# Antibody mutations at a peptidylprolyl isomerase interface

The target is a peptidylprolyl isomerase from Aequorivita: MKKIASILILLLSISAFSQDPVFQKSNPKAEERAIEITNSYDLQLSLTEKQELLFQQKVAEFLIRRYKIESEFSGKEKLDLLYNLQREETAEMNDILTRPQMDVYKQVKPTIQPLETVEKE

The starting Fv, with heavy (HC) and light (LC) chains each numbered sequentially, is: VH: EVQLVESGGGLVQPGGSLRLSCAASGYTISNSIMNWVRQAPGKGLEWVGMINVLTGILRYNQKFKDRFTISVDKSKNTLYLQMNSLRAEDTAVYYCARLSEDFLTNHLDYWGQGTLVTVSS VL: DIQMTQSPSSLSASVGDRVTITCRASKTISKLLAWYQQKPGKAPKLLIYSASKLQSGVPSRFSGSGSGTDFTLTISSLQPEDFATYYCQQFLSGKLTFGQGTKVEIK

This is the structural model for those sequences.
Amino acid sequence: MKKIASILILLLSISAFSQDPVFQKSNPKAEERAIEITNSYDLQLSLTEKQELLFQQKVAEFLIRRYKIESEFSGKEKLDLLYNLQREETAEMNDILTRPQMDVYKQVKPTIQPLETVEKE
Amino acid sequence: EVQLVESGGGLVQPGGSLRLSCAASGYTISNSIMNWVRQAPGKGLEWVGMINVLTGILRYNQKFKDRFTISVDKSKNTLYLQMNSLRAEDTAVYYCARLSEDFLTNHLDYWGQGTLVTVSS
Amino acid sequence: DIQMTQSPSSLSASVGDRVTITCRASKTISKLLAWYQQKPGKAPKLLIYSASKLQSGVPSRFSGSGSGTDFTLTISSLQPEDFATYYCQQFLSGKLTFGQGTKVEIK
Repeated sequence: MKKIASILILLLSISAFSQDPVFQKSNPKAEERAIEITNSYDLQLSLTEKQELLFQQKVAEFLIRRYKIESEFSGKEKLDLLYNLQREETAEMNDILTRPQMDVYKQVKPTIQPLETVEKE
Repeated sequence: EVQLVESGGGLVQPGGSLRLSCAASGYTISNSIMNWVRQAPGKGLEWVGMINVLTGILRYNQKFKDRFTISVDKSKNTLYLQMNSLRAEDTAVYYCARLSEDFLTNHLDYWGQGTLVTVSS
Repeated sequence: DIQMTQSPSSLSASVGDRVTITCRASKTISKLLAWYQQKPGKAPKLLIYSASKLQSGVPSRFSGSGSGTDFTLTISSLQPEDFATYYCQQFLSGKLTFGQGTKVEIK
């Protein structure tokens, strides 16, 4: 019973993503920025079409979380949260990128997605 | 003071080969993404392809992938376009152009003046 | 592949006219659009990048706008040196494409 319910929830979730207007409107700023960021990485990583779509979606999800941190926190606390968020994003890219791509991703990330440079102490 | 200078154009018979050069000065090509763009007489701009000089990643307009090869000699600060099996429709001015060093943009900020390739019996 | 469609293909205008050129992408390109000016016998020259940002040394009568799929280049008061061909350009997914060009001619 629980396994069947879990499979049904996953199937329904997949269907909803392709046609749900809420997804299209969730954060247009993050979605546009994710296109730009993903394009910069693609020039360095040579992403496949599947990788590009998944990477872009992941970047958008983390941008939404970044914007929330930036709107709610300041100073050292903001920087600590942004640092932890960046580490989490990097770890999740392991599911999308090959090992050679991950090595380059980590190398170029400080340039393409710098952590906040303004100190708020 | 960034300058790009193409050379190696000229008259060539159909089926022939030609290698174009693009000498860069005022910066080091080693970290650049470099492009070839062509323009047939009276026609628009057509992208030929690019090389990420740092990573060696190559991308081509599929129209040219089997006949044209982009390469670089970092020690000479020079980009090359090898063109094989030339046809009359390959008659064009060939430009090299640099992709902006701003990773979050996608524009060609410096262009050479072009070199003319004429394919004619 | 992302298609770039410019409109119009050509136009005639007088010095002092306001000129508007449009570029449409077949799918969203965010703000990643550039505009180039090309005069006969010369290489293209960058005017606008990131849809609306003016390249250094480009006169302020040039402006760009748009995001997503629809973009506009505007010349607020056409000057004699602005008679040229204009191209839009995108570079996503490792493929660079230009619009077909818009020729601005003397009326």

All structures and binding effects here are computed, with each call resting on a prediction of the interface rather than a measurement.

## CDR-H3 and the light-chain loops

HC L99K with LC S30R is predicted to diminish binding, so the starting design remains the reference. In CDR-H3, K99 leans on target L43, which the leucine only grazed. In CDR-L1, R30 forms a salt bridge with target E36 but gives up serine's contacts with target E32 and I35. The pose shifts, and HC I33 loses target L43. Placing a charge against that leucine may be costly, though either mutation could be responsible.

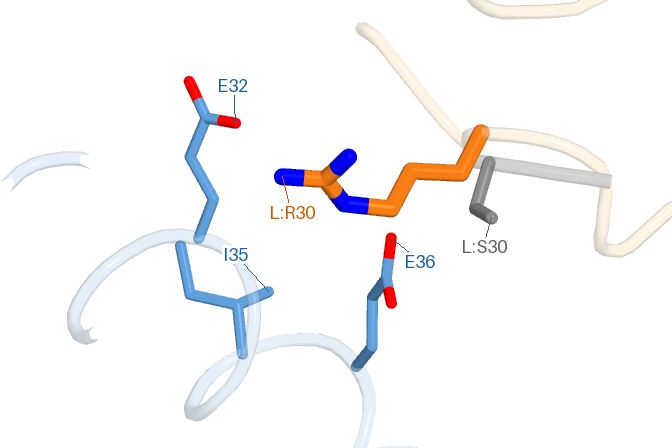
LC S30R near target E32, I35 and E36, with the old binder overlaid on the new pose, the old side chain gray, the new one orange and target residues blue. Dashes in these pictures mark polar contacts in a single prediction; the text goes by what most predictions agree on, which may be fewer bonds.

HC L104I with LC F91I leaves predicted binding about the same, and neither is kept. The CDR-H3 isoleucine loses leucine's contact with target I37 and only skims target S40, T111 and I112. In CDR-L3, I91 preserves both the backbone hydrogen bond to target N39 and the packing against target L43, suggesting that an aromatic ring is optional there.

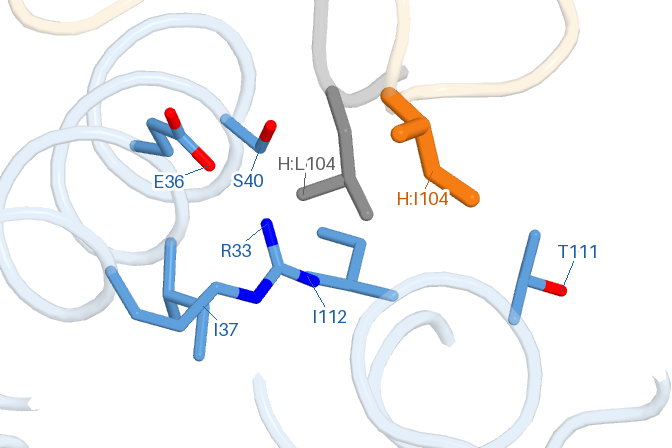
HC L104I with target R33, E36, I37, S40, T111 and I112.

HC L99V with LC S30F is a far poorer predicted binder and is dropped. The model cannot place it reliably, so there are no new contacts to read. A phenyl ring may crowd target E32, I35 and E36 where serine fitted, but the valine could also be at fault.

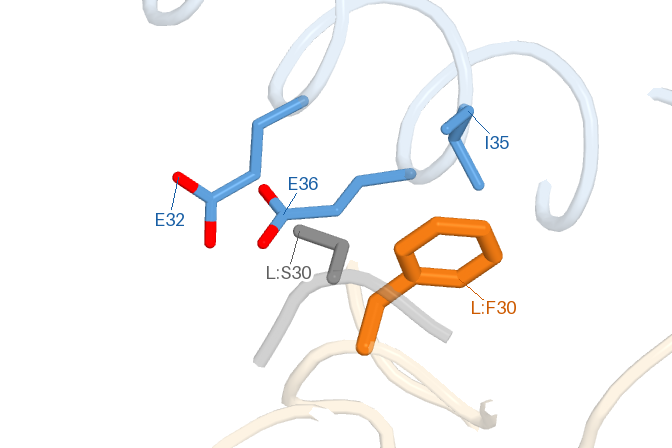
LC S30F beside target E32, I35 and E36.

HC F103G with LC F91L is predicted to be harmless but brings no gain, so the reference stands. In CDR-H3, glycine retains the backbone hydrogen bond to target S40 while losing the ring's packing against target T111 and I112. LC L91 still meets target L43, though its backbone bond to target N39 is absent. A tie can conceal opposing effects.

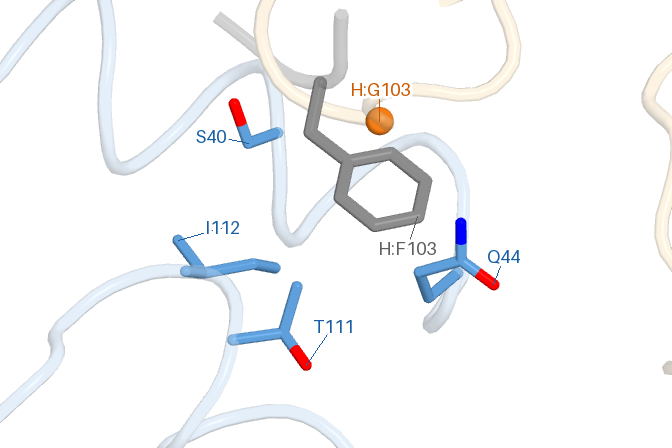
HC F103G with target S40, Q44, T111 and I112.

HC F103L with LC S30A is predicted to boost binding and becomes the reference. HC L103 does what phenylalanine did, bonding to target S40 through its backbone and covering target T111 and I112. LC A30 loses serine's hydrogen bonds but nestles against target E32, I35 and E36, and neighboring LC K31 gains a backbone bond to that E36. Smaller side chains may seat the loops better, although the credit cannot be divided.

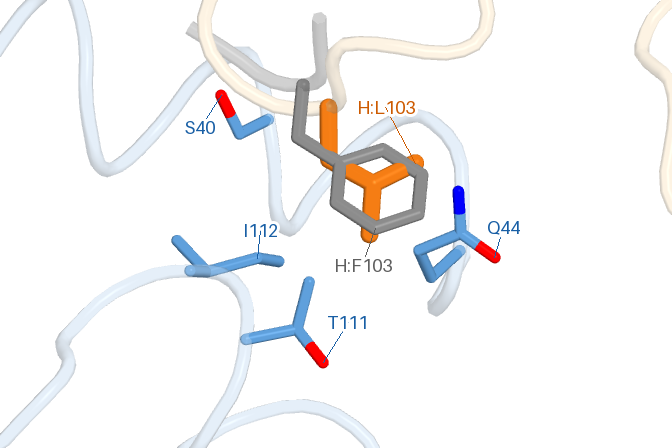
HC F103L with target S40, Q44, T111 and I112.

For HC N106R with LC L32F, the prediction is strongly harmful, and both are discarded. In the reference, HC N106 grazes target N39, while LC L32 rests against target E36 and N39. The mutant yields no dependable pose. Enlarging both residues near the same stretch of helix plausibly overcrowds it.

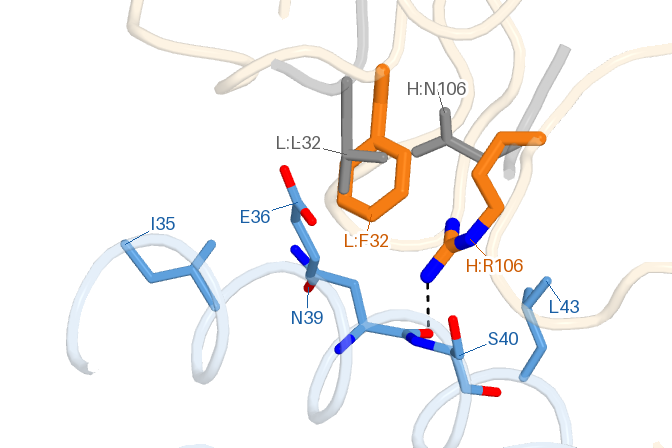
LC L32F and HC N106R around target I35, E36, N39, S40 and L43.

## Around target N39, S40 and L43

LC F91Y alone is a poorer predicted binder and is not kept. Tyrosine loses both the backbone bond to target N39 and the packing against target L43. The added hydroxyl probably fits badly in this partly nonpolar spot, displacing the residue.

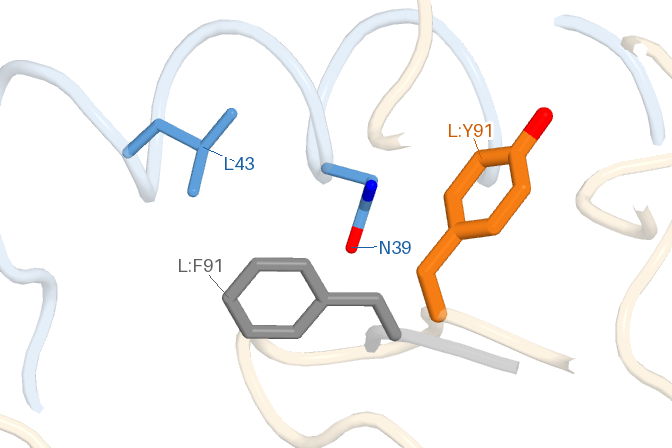
LC F91Y beside target N39 and L43.

LC F91L, this time alone, is predicted to be helpful and gives the new reference. Leucine holds both of phenylalanine's interactions, while HC L99 now reaches target L43 and HC L103 reaches target Q44 and V108. A smaller hydrophobe may let CDR-H3 settle closer. Its earlier tie could reflect a cost from HC F103G or the different background. HC N52 and I57 lose the same contacts as in the tyrosine mutant, so those losses do not explain the opposite outcomes.

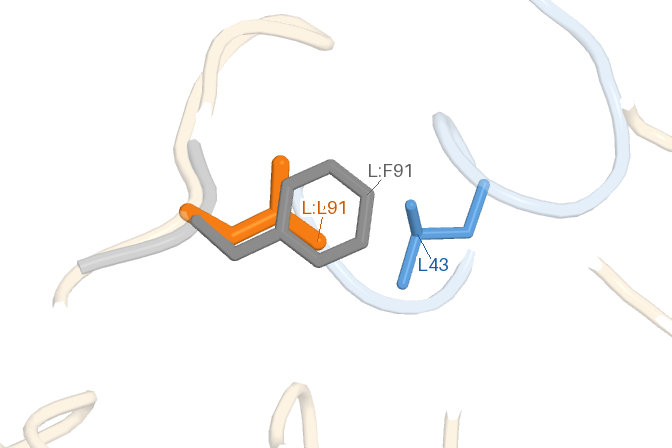
LC F91L next to target L43.

HC L104N with HC N106T is a better predicted binder, and both are carried forward. In the reference, HC L104 simply lies against target I112. Asparagine keeps that contact and adds hydrogen bonds to target S40 and the I112 backbone, while HC T106 remains marginal near target N39. LC S93 also gains a backbone bond to that N39, though HC L99 loses target L43. An amide bridging two helical segments is an attractive explanation, but neither mutation is tested alone.

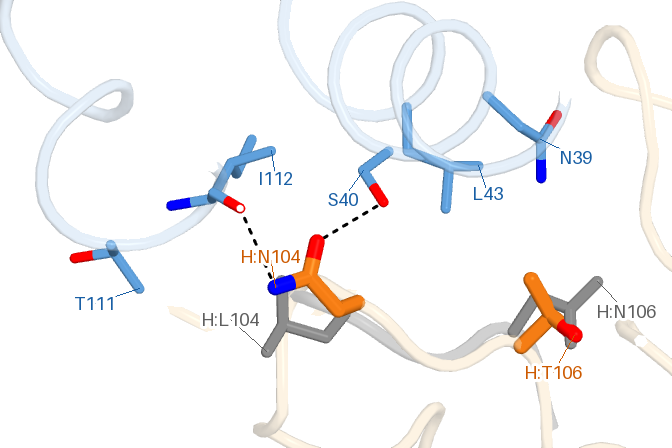
HC L104N and N106T with target N39, S40, L43, T111 and I112.

LC L92V has no clear predicted effect, so leucine stays. The shorter valine loses target I35 and only brushes target N39, both of which leucine lies against. That packing seems to contribute little.

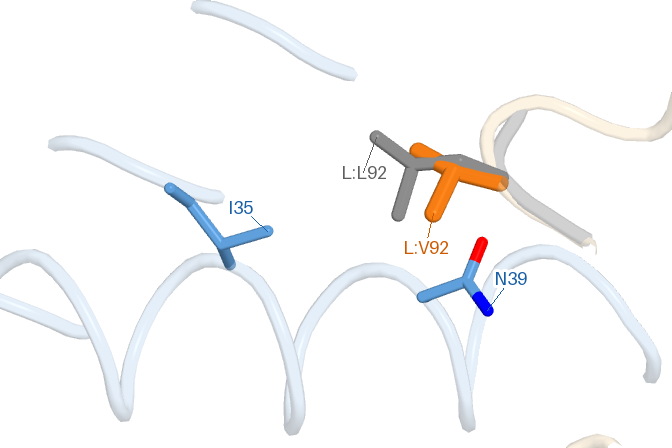
LC L92V near target I35 and N39.

LC L91A is predicted to diminish binding sharply and is rejected. Alanine no longer reaches target L43, and the backbone bond to target N39 goes too. Shrinking has a limit here: the position appears to need enough nonpolar bulk to meet L43 and hold the loop in place.

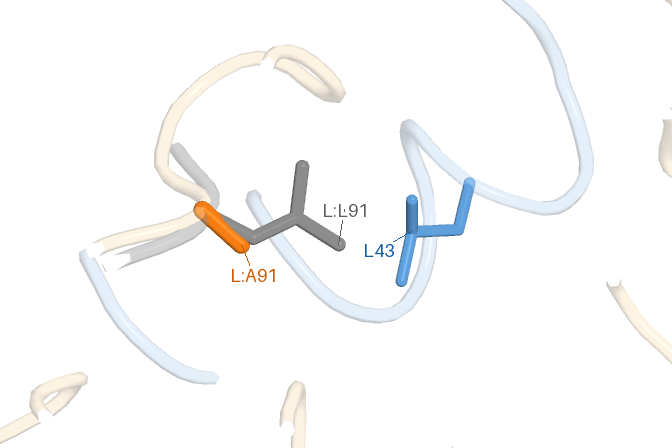
LC L91A next to target L43.

## CDR-H2 and its neighbors

HC R59Y with LC L92P is predicted to be very harmful, leaving the reference unchanged. In CDR-H2, tyrosine replaces arginine's salt bridge to target D42 with hydrogen bonds to the backbone of target D42 and L43. Proline gives up the packing against target I35 and N39. Since valine sheds that packing harmlessly, proline's restricted backbone is a likelier problem, as it could distort CDR-L3. The tyrosine may contribute too.

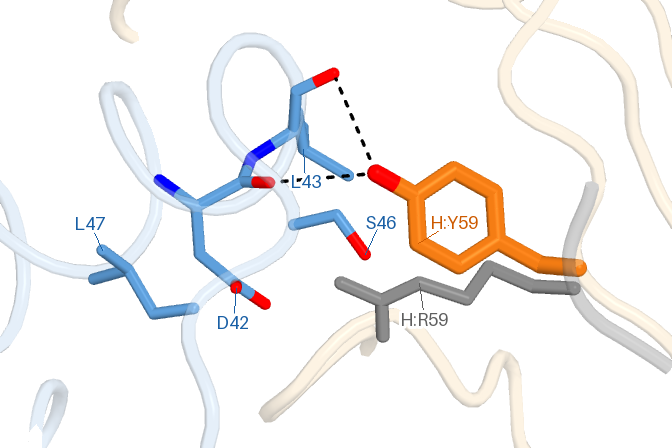
HC R59Y with target D42, L43, S46 and L47.

HC R59K with LC L92N comes out level in predicted binding and is not adopted. Lysine hydrogen-bonds to target S46 instead of pairing with target D42, and asparagine makes only glancing contact with target I35, N39 and E52. Neither the salt bridge nor the leucine's packing looks essential.

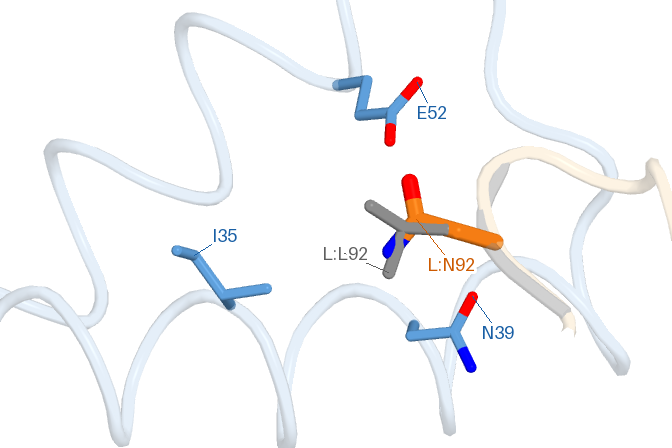
LC L92N near target I35, N39 and E52.

HC R59H alone is predicted to be harmless, with no gain to justify replacing arginine. Histidine loses the salt bridge to target D42 and merely skims target S46. This isolates the point that the charge pair is dispensable, perhaps because water competes for it.

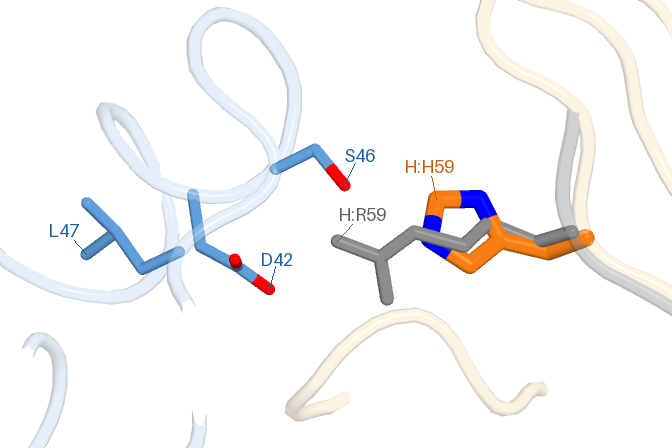
HC R59H with target D42, S46 and L47.

HC T55F with LC L32I is neutral for predicted binding, and the reference holds. Threonine hardly reaches target Q44, whereas phenylalanine lies against target Q44 and V104. LC I32 matches leucine's contacts with target E36 and N39, as suits a residue of the same size. The contacts do not explain why the extra packing earns nothing.

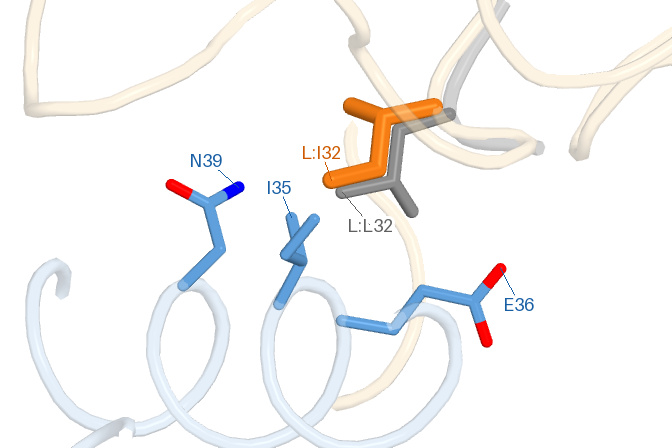
LC L32I beside target I35, E36 and N39.

HC I33Y with HC N52Y also makes little predicted difference and is not kept. In CDR-H1, Y33 turns a marginal contact into packing against target L43 and a hydrogen bond to its backbone. HC Y52 surrenders asparagine's bond to that backbone and rests on target Q44. Meanwhile, HC N104 exchanges its bonds to target S40 and I112 for a bond to the target T111 backbone. Gains and losses may cancel.

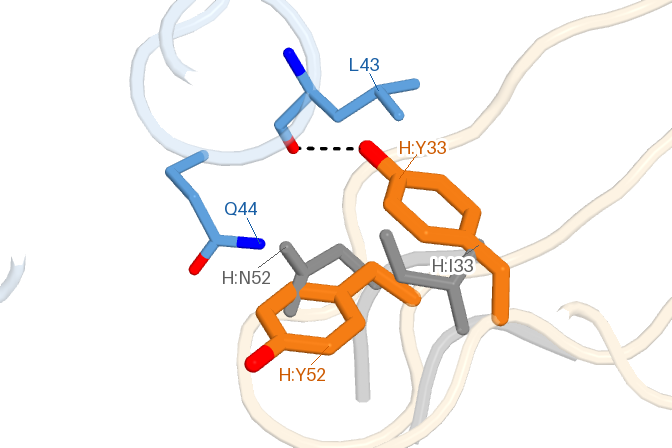
HC I33Y and N52Y with target L43 and Q44.

## What the target favors

The best design carries HC F103L, L104N and N106T with LC S30A and F91L. It has a confidently modelled interface and is a far better predicted binder than the start: VH: EVQLVESGGGLVQPGGSLRLSCAASGYTISNSIMNWVRQAPGKGLEWVGMINVLTGILRYNQKFKDRFTISVDKSKNTLYLQMNSLRAEDTAVYYCARLSEDLNTTHLDYWGQGTLVTVSS VL: DIQMTQSPSSLSASVGDRVTITCRASKTIAKLLAWYQQKPGKAPKLLIYSASKLQSGVPSRFSGSGSGTDFTLTISSLQPEDFATYYCQQLLSGKLTFGQGTKVEIK

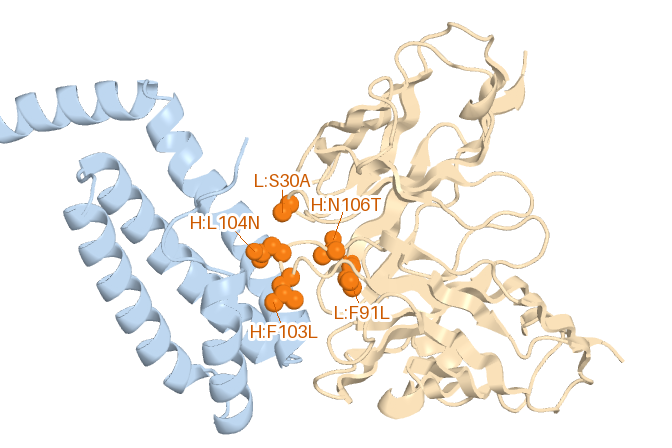
The whole final complex, with the target pale blue, the binder pale orange and side chains that differ from the start as orange spheres.

The predictions favor a close fit along the target helix running from E32 to L43. The clearest preference is at LC 91, where a medium-sized hydrophobe, preferably leucine, meets target L43. CDR-L3 backbone bonds to target N39 and D42 accompany it, and HC N52 bonds to the target L43 backbone.

On the evidence of paired mutations, the predictions also favor leucine at HC 103 against target V108, T111 and I112, and asparagine at HC 104, alongside HC T106, to link target S40 and I112. A small residue suits LC 30, and leucine or isoleucine suits LC 32. HC 59 and LC 92 are more forgiving, and added aromatic packing from HC 33, 52 or 55 brings no predicted gain.

The predictions argue directly against alanine or tyrosine at LC 91. Large residues at LC 30, LC 32 or HC 106, replacements for HC L99, proline at LC 92 and tyrosine at HC 59 also warrant caution, although each appears only in an unfavorable pair.